# Designing a minibinder for an Hsp90 activator homologue

How can a small helical protein grip a surface that mixes aromatic rings, exposed backbone and charges of both signs? Burying nonpolar groups is favorable, but polar groups that lose their water need new partners. That is the problem posed by this site on an Activator of Hsp90 ATPase homologue 1/2-like C-terminal domain-containing protein from Actinomycetota.

Target, possibly one domain of the protein: MTTPTGEIIRTGQGAALRFEREYAFPPDEVWSALTTPERAGRWLGELSVTGDTARLVLGDTPDEIAELRVVACDRPYRIEVLWTFPGAAPTHLLVTLAPAAADRTALVLVHTFPALEPAHLPGYGCGWQHYLDALGAHLAGAPLPDWADYYPALLEPWRALVPSGG

Starting binder, 72 residues: MEFSEAFRRLLEEAKEYLSEEEVREMAETYGRWAERAEDSKVAQGRAASLYYGYEDRVRRAREERERREGRR

Structure prediction before any mutation:
Amino acid sequence: MTTPTGEIIRTGQGAALRFEREYAFPPDEVWSALTTPERAGRWLGELSVTGDTARLVLGDTPDEIAELRVVACDRPYRIEVLWTFPGAAPTHLLVTLAPAAADRTALVLVHTFPALEPAHLPGYGCGWQHYLDALGAHLAGAPLPDWADYYPALLEPWRALVPSGG
Amino acid sequence: MEFSEAFRRLLEEAKEYLSEEEVREMAETYGRWAERAEDSKVAQGRAASLYYGYEDRVRRAREERERREGRR
């Protein structure tokens, strides 16, 4: 992947990342890949669910474990999650799925960071771009994309998408 | 981008515009995540977040001082 496939949006005092993707699989299949712990572990990270909360392990240290809380869920079309890393302000993740042509899904992902200026988001943009490409590879049974193709190569391209301060 | 070289230059610029305390906090916070970034995707993303956010903070401080000093 050689260019950003998402955008950085100013949201008042904060910022959001937004991605639109299309996957050649029906909404129930994409939903399963997003929400089933066994599947999420293959493309995103180790997911452990308890009621309406979950832990997502993205790396080897405690600082890489996100606490997730489901605040709204309309399976298989919409899930809204508070996403919090230790010691950081809560963030808000919205994922929507809509049927597209036969056996296809349009996905929209919006991750809102109310406490961060847009300039903080380029690295997170690289991260989500990689994960959303990995989701596609997982669904297709293909090898996962190599993180080395995204970081640091896409940092300056993503930085160029930061809105001007006005 | 080579963050360790770029970050050193950013800290030198920051000393001109920001308080000693703020510069120290930048160096300590960035250093923690940059040290982990060799082996961690999350740390790489967080170090990049810090670098670009601090770059923006320093730029804004420079512009504010320039406005006060005679470009009103």

All structures and binding changes here come from computer prediction, not from measurement. Each design is made from, and compared with, the best one so far, called the template. Mutations are always in the binder.

## 1. R36M/K41E

Q: R36, in the binder's second helix, forms a salt bridge with target D63. K41, in the third, hydrogen-bonds to target H130 and rests against W147. Does R36M/K41E leave predicted binding intact?

A: No, it severely impairs it, and the binder cannot be placed reliably. Methionine cannot make the salt bridge, and glutamate reverses the charge at 41. Either could be responsible.

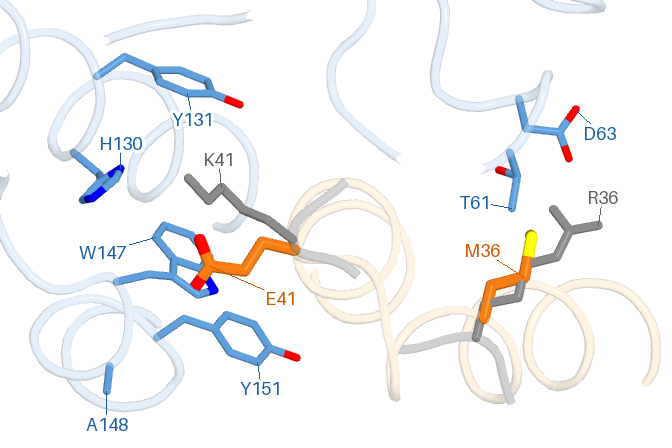
R36M/K41E overlaid on the template's pose near target D63, H130 and W147, with old side chains gray, new ones orange and target residues blue. These views use one predicted model apiece and draw its polar contacts as dashes; the text goes by what most predictions agree on, which may be fewer bonds.

## 2. S40E/E55D

Q: S40, in the loop before the binder's third helix, hydrogen-bonds to target E64, while binder E55 pairs with target R159. How does S40E/E55D look for binding?

A: Very poor; predicted binding deteriorates sharply, with no dependable pose. A likely cause is replacing a hydrogen-bond donor with a negative charge beside target E64, though this design does not separate the mutations.

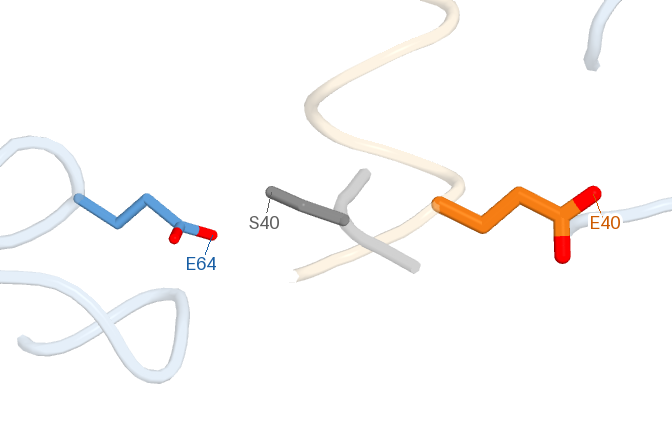
S40E overlaid on the template's pose beside target E64.

## 3. R46M

Q: R46, in the binder's third helix, only grazes target D63, F85 and Y124. Is predicted binding enhanced by R46M?

A: Yes, enhanced. M46 settles against target Y124, although binder Y52 loses some contact with target E156. A flexible nonpolar chain probably suits this aromatic neighborhood better than a charge without a firm partner. R46M joins the template.

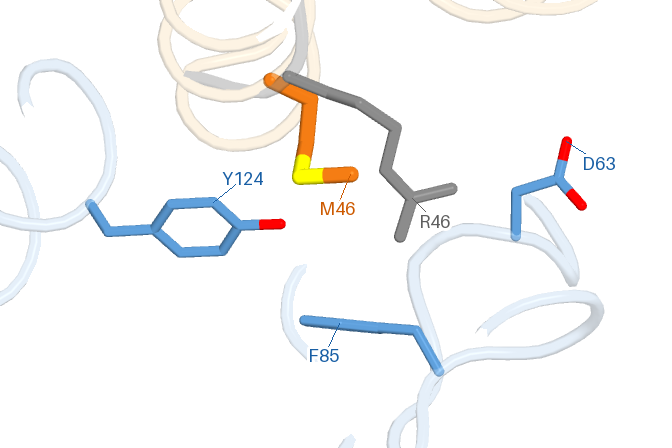
R46M with target D63, F85 and Y124.

## 4. M46G/Y52L

Q: Binder M46 lies against target Y124. Binder Y52, further along the helix, contacts target P122, L155 and R159 and hydrogen-bonds to E156. If M46G/Y52L were the only difference from the template, would predicted binding remain the same?

A: No, it would fall steeply, and no trustworthy pose emerges. Glycine removes a side chain and tends to destabilize helices, while leucine lacks tyrosine's ring and hydroxyl. Both losses may contribute.

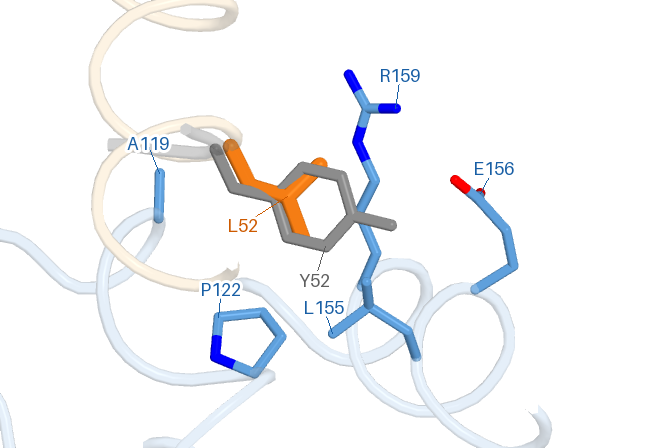
Y52L with target A119, P122, L155, E156 and R159.

## 5. V42F

Q: V42, early in the binder's third helix, touches target L58 and E64. Is V42F predicted to be affinity-enhancing, affinity-reducing or neutral?

A: Affinity-reducing. F42 keeps both contacts and adds target F85, but binder D56 now sits near the like-charged target E117. The larger ring may shift the helix unfavorably despite the added contact.

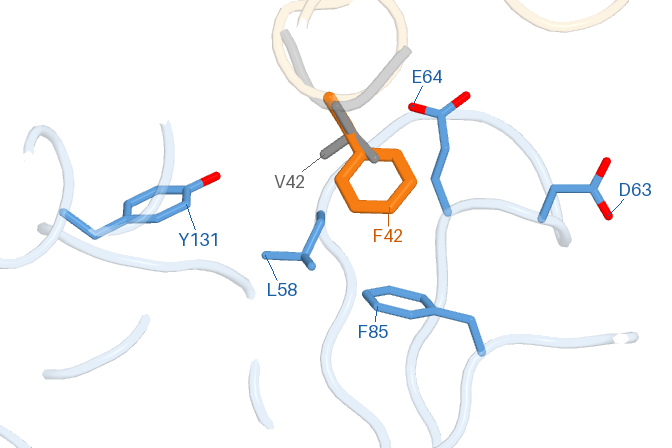
V42F with target L58, D63, E64, F85 and Y131.

## 6. E2I

Q: E2, at the binder's N-terminus, has no lasting contact with the target. Does E2I leave predicted binding intact?

A: Yes, essentially untouched. I2 just brushes target Y151 and P152, probably burying too little surface to matter. The template keeps E2.

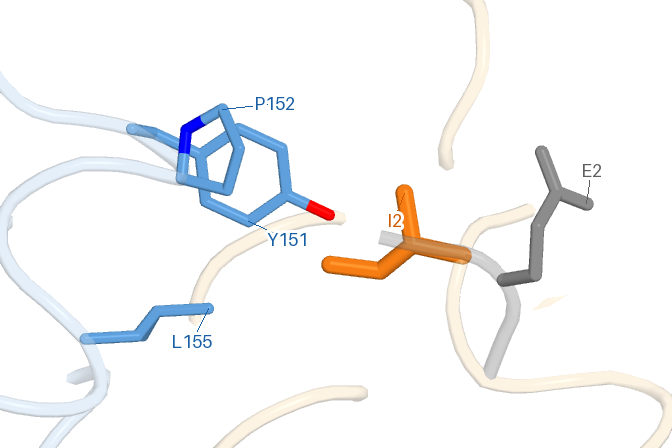
E2I with target Y151, P152 and L155.

## 7. Q44M

Q: Q44, in the binder's third helix, hydrogen-bonds to target W147 and lies against Y151. How does Q44M look for binding?

A: Very poor; predicted binding drops heavily and the binder's position becomes uncertain. Methionine is similar in size but lacks the amide, which suggests that the hydrogen bond is important even among these aromatic rings.

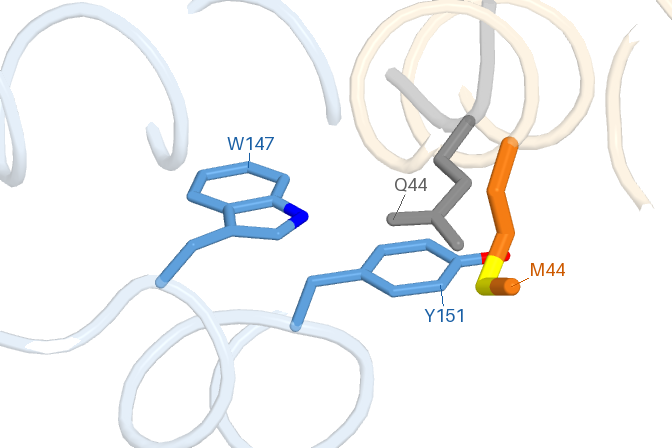
Q44M overlaid on the template's pose beside target W147 and Y151.

## 8. E2I/G45L

Q: Binder E2 makes no stable contact, and G45, in the third helix, scarcely reaches target G123. Is predicted binding enhanced by E2I/G45L?

A: Yes, enhanced. L45 fits against target G123, C126, G127 and W147, and I2 rests on Y151 and P152. Binder Y52 regains its fuller contact with target E156, and binder G53 makes a backbone hydrogen bond with target A119, while binder K41 leaves target Y131.

Since E2I alone is neutral, G45L is the likely driver. The target's glycines leave room for leucine, which also favors a helix more than glycine does. Both mutations enter the template.

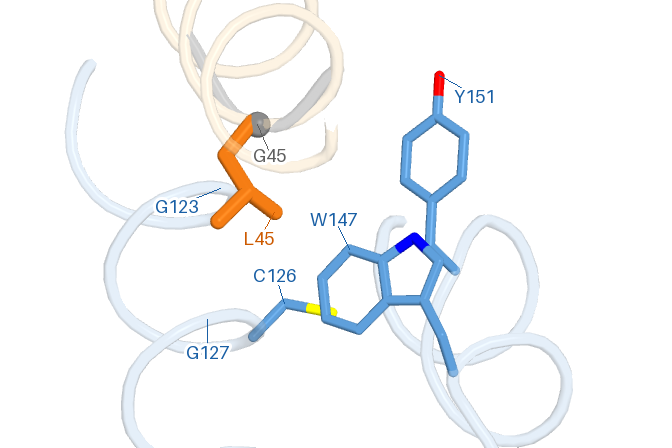
G45L with target G123, C126, G127, W147 and Y151.

## 9. S49T

Q: S49, one turn past binder L45, hydrogen-bonds to the target backbone at H120, G123 and Y124. If S49T were the only change, would predicted binding remain the same?

A: No, it would decrease. T49 touches target H120 and Y124 but loses the hydrogen bonds, and binder I2, L45 and Y52 each lose a contact. The extra methyl group probably keeps the hydroxyl from seating in this tight spot.

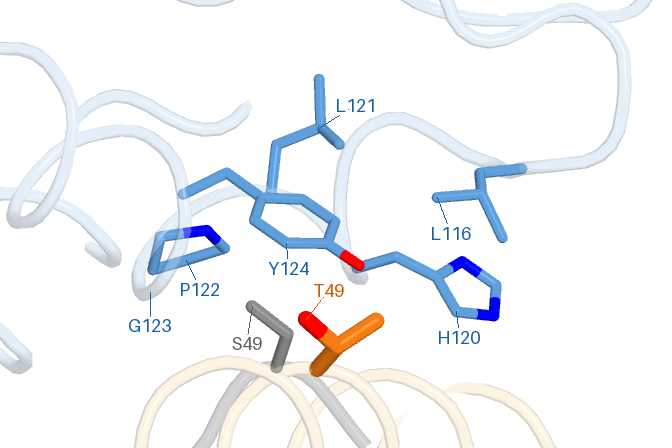
S49T with target L116, H120, L121, P122, G123 and Y124.

## 10. S4D/E55D

Q: S4, in the binder's first helix, makes no regular target contact, and binder E55 forms a salt bridge with target R159. Is S4D/E55D predicted to be affinity-enhancing, affinity-reducing or neutral?

A: Affinity-enhancing. D55 keeps the salt bridge and D4 stays clear of the target. Binder I2 loses target Y151, and binder G53 loses its backbone bond, so the contacts do not explain the gain. Aspartate may stabilize the start of the first helix, or the shorter acid may suit R159.

Both mutations are carried forward. The result also points to S40E as the main problem in design 2.

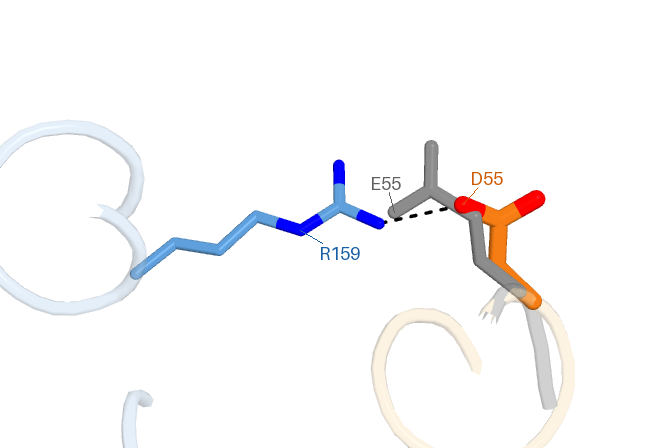
E55D beside target R159.

## 11. Y52E/D55Q

Q: Binder Y52 spans target P122, L155, E156 and R159, and binder D55 pairs with R159. Does Y52E/D55Q leave predicted binding intact?

A: No, it impairs it greatly. E52 takes over the salt bridge but gives up P122, L155 and E156, while Q55 makes no lasting contact. Binder L45 trades target C126 for Y151, and binder D56 nears target E117. A relocated ion pair apparently cannot make up for the ring and the original pairing together.

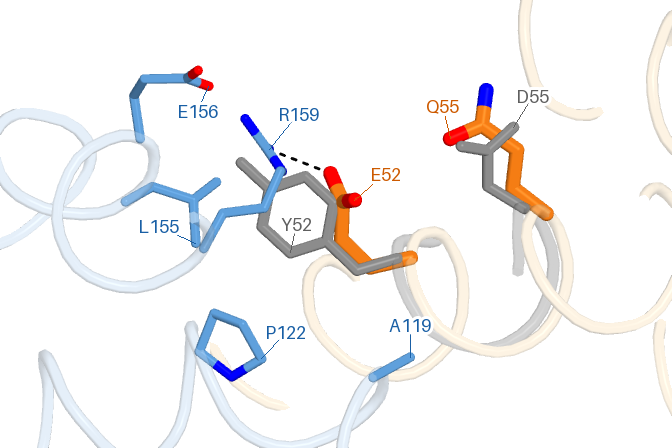
Y52E/D55Q with target A119, P122, L155, E156 and R159.

## 12. I2R/K41I

Q: Binder I2 touches target P152, and binder K41 lies along target H130 and W147. How does I2R/K41I look for binding?

A: Poor; predicted binding deteriorates. R2 leaves the target, I41 keeps only W147, and binder L45 loses target C126. These small losses do not reveal which mutation is responsible.

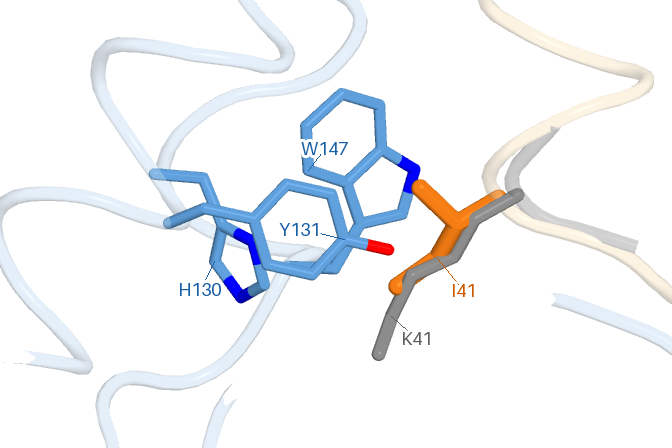
K41I with target H130, Y131 and W147.

## 13. L45Y/D56E

Q: Binder L45 contacts target G123, C126, G127 and W147, and binder D56 touches target A119. Is predicted binding enhanced by L45Y/D56E?

A: No, essentially unaltered. Y45 gives up C126, reaches Y124 and hydrogen-bonds to Y131, while E56 stays on A119. Binder R32 and K41 gain hydrogen bonds, but binder R36 loses a salt bridge with target E64. The ring seems to fit, with gains and losses perhaps cancelling. The template is unchanged.

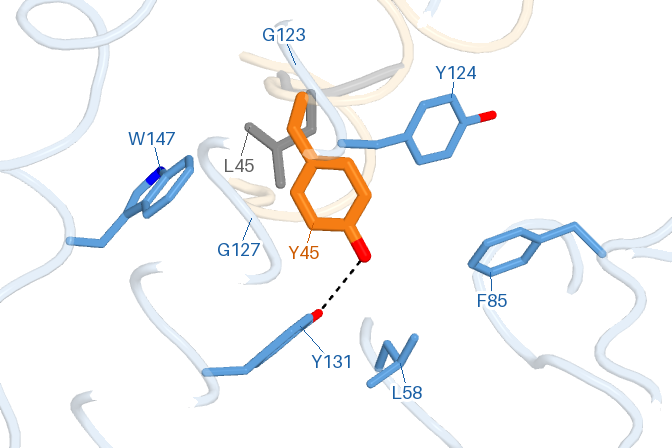
L45Y with target L58, F85, G123, Y124, G127, Y131 and W147.

## 14. Y52S/R60L

Q: Binder Y52 touches target P122, L155, E156 and R159, while R60, later in that helix, only skims target E117. With Y52S/R60L as the only difference, would predicted binding remain the same?

A: No, it would decrease greatly. S52 keeps P122 and hydrogen-bonds to R159 and the A119 backbone, but no longer reaches L155 or E156. L60 is out of contact, and binder R36 and L45 lose target E64 and C126, respectively. The missing ring is the likelier cause, since R60 made so little contact.

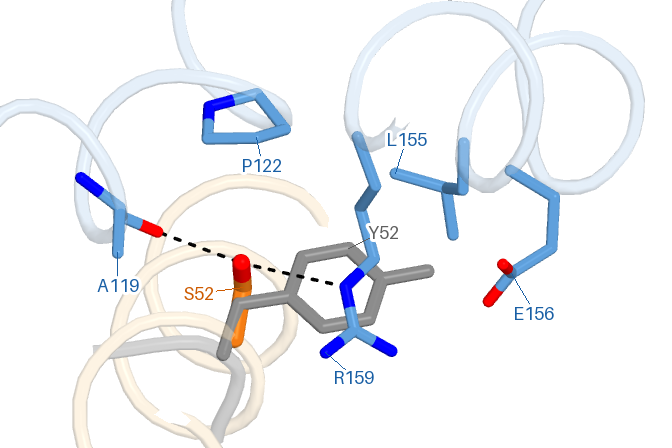
Y52S with target A119, P122, L155, E156 and R159.

## 15. R59E

Q: R59, late in the binder's third helix, makes only faint contact with target G166. Is R59E predicted to be affinity-enhancing, affinity-reducing or neutral?

A: Neutral. E59 has no persistent target contact, so the position probably faces solvent, where either charge is acceptable. The template keeps R59.

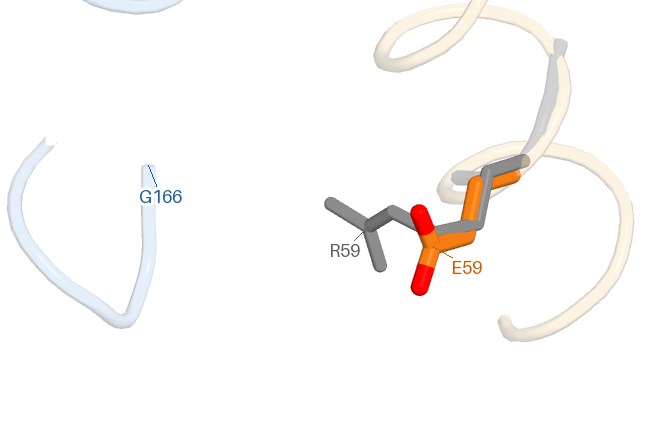
R59E near target G166.

## 16. Y52A/R60P

Q: Binder Y52 covers target P122, L155 and R159 and bonds to E156, while binder R60 hardly meets target E117. Does Y52A/R60P leave predicted binding intact?

A: No, it severely impairs it. A52 retains only R159 and P60 touches nothing steadily, although binder S49 and G53 gain backbone hydrogen bonds. Proline may disturb the helix. Still, every design lacking Y52 fares far worse, which implicates the tyrosine even though it is never mutated alone.

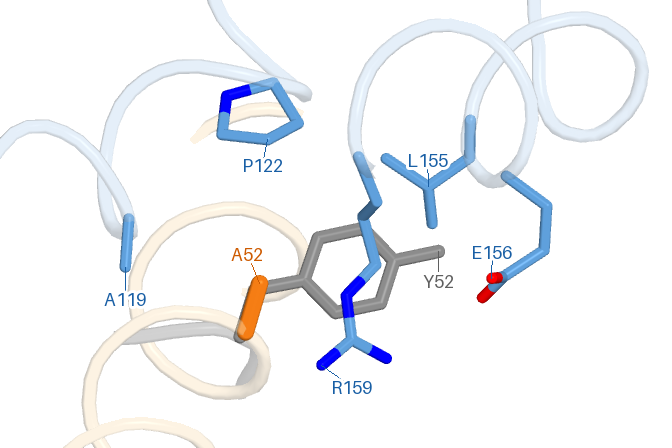
Y52A with target A119, P122, L155, E156 and R159.

## 17. K41P

Q: K41, at the start of the binder's third helix, rests against target H130 and W147. How does K41P look for binding?

A: Unremarkable, with predicted binding about the same. P41 keeps W147 and loses H130. Binder R60 gains a salt bridge with target E117, which binder D56 also approaches. Proline is often tolerated in a helix's first turn. Lysine's charge and its H130 contact seem dispensable, so their loss alone is unlikely to explain designs 1 and 12. The template keeps K41.

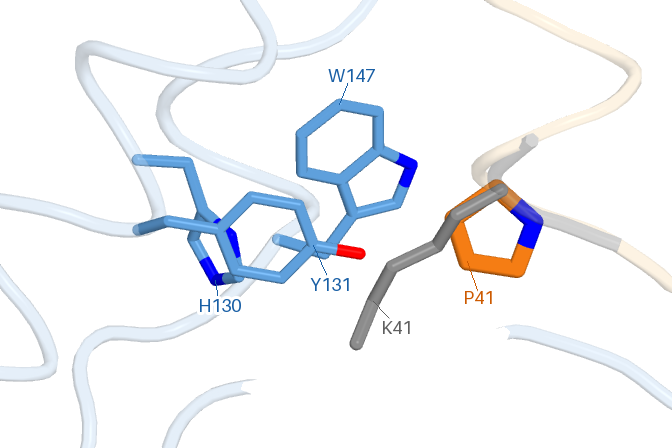
K41P with target H130, Y131 and W147.

## What this target wants

The best binder is design 10, which carries E2I/S4D/G45L/R46M/E55D. It has a confidently modelled interface and is predicted to bind far better than the starting design.

Final sequence: MIFDEAFRRLLEEAKEYLSEEEVREMAETYGRWAERAEDSKVAQLMAASLYYGYDDRVRRAREERERREGRR

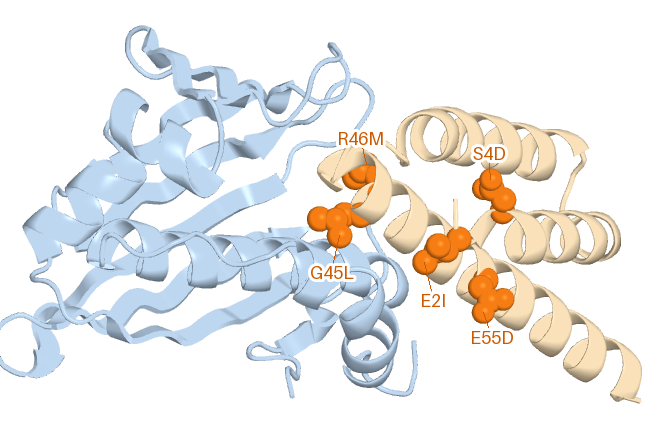
The final complex, with the target pale blue, the binder pale orange and side chains that differ from the start shown as orange spheres.

The binder's third helix carries most of the interface. The predictions favor substantial, uncharged side chains at its center: leucine at 45, or apparently tyrosine, over target G123, G127 and W147, and methionine at 46 against target Y124. They favor tyrosine at 52, where one residue covers target P122, L155 and R159 and bonds to E156.

Around this core, they favor well-placed polar groups: glutamine at 44 for target W147 and serine at 49 for the target backbone. Paired mutations give weaker support for an acid at 55 facing target R159, and for R36 and S40 facing the target's acidic D63 and E64. Binder positions 2, 41 and 59 tolerate some variation.

The predictions argue against extra bulk at 42, branching at 49, losing the amide at 44 or the ring at 52, and probably a negative charge at 40.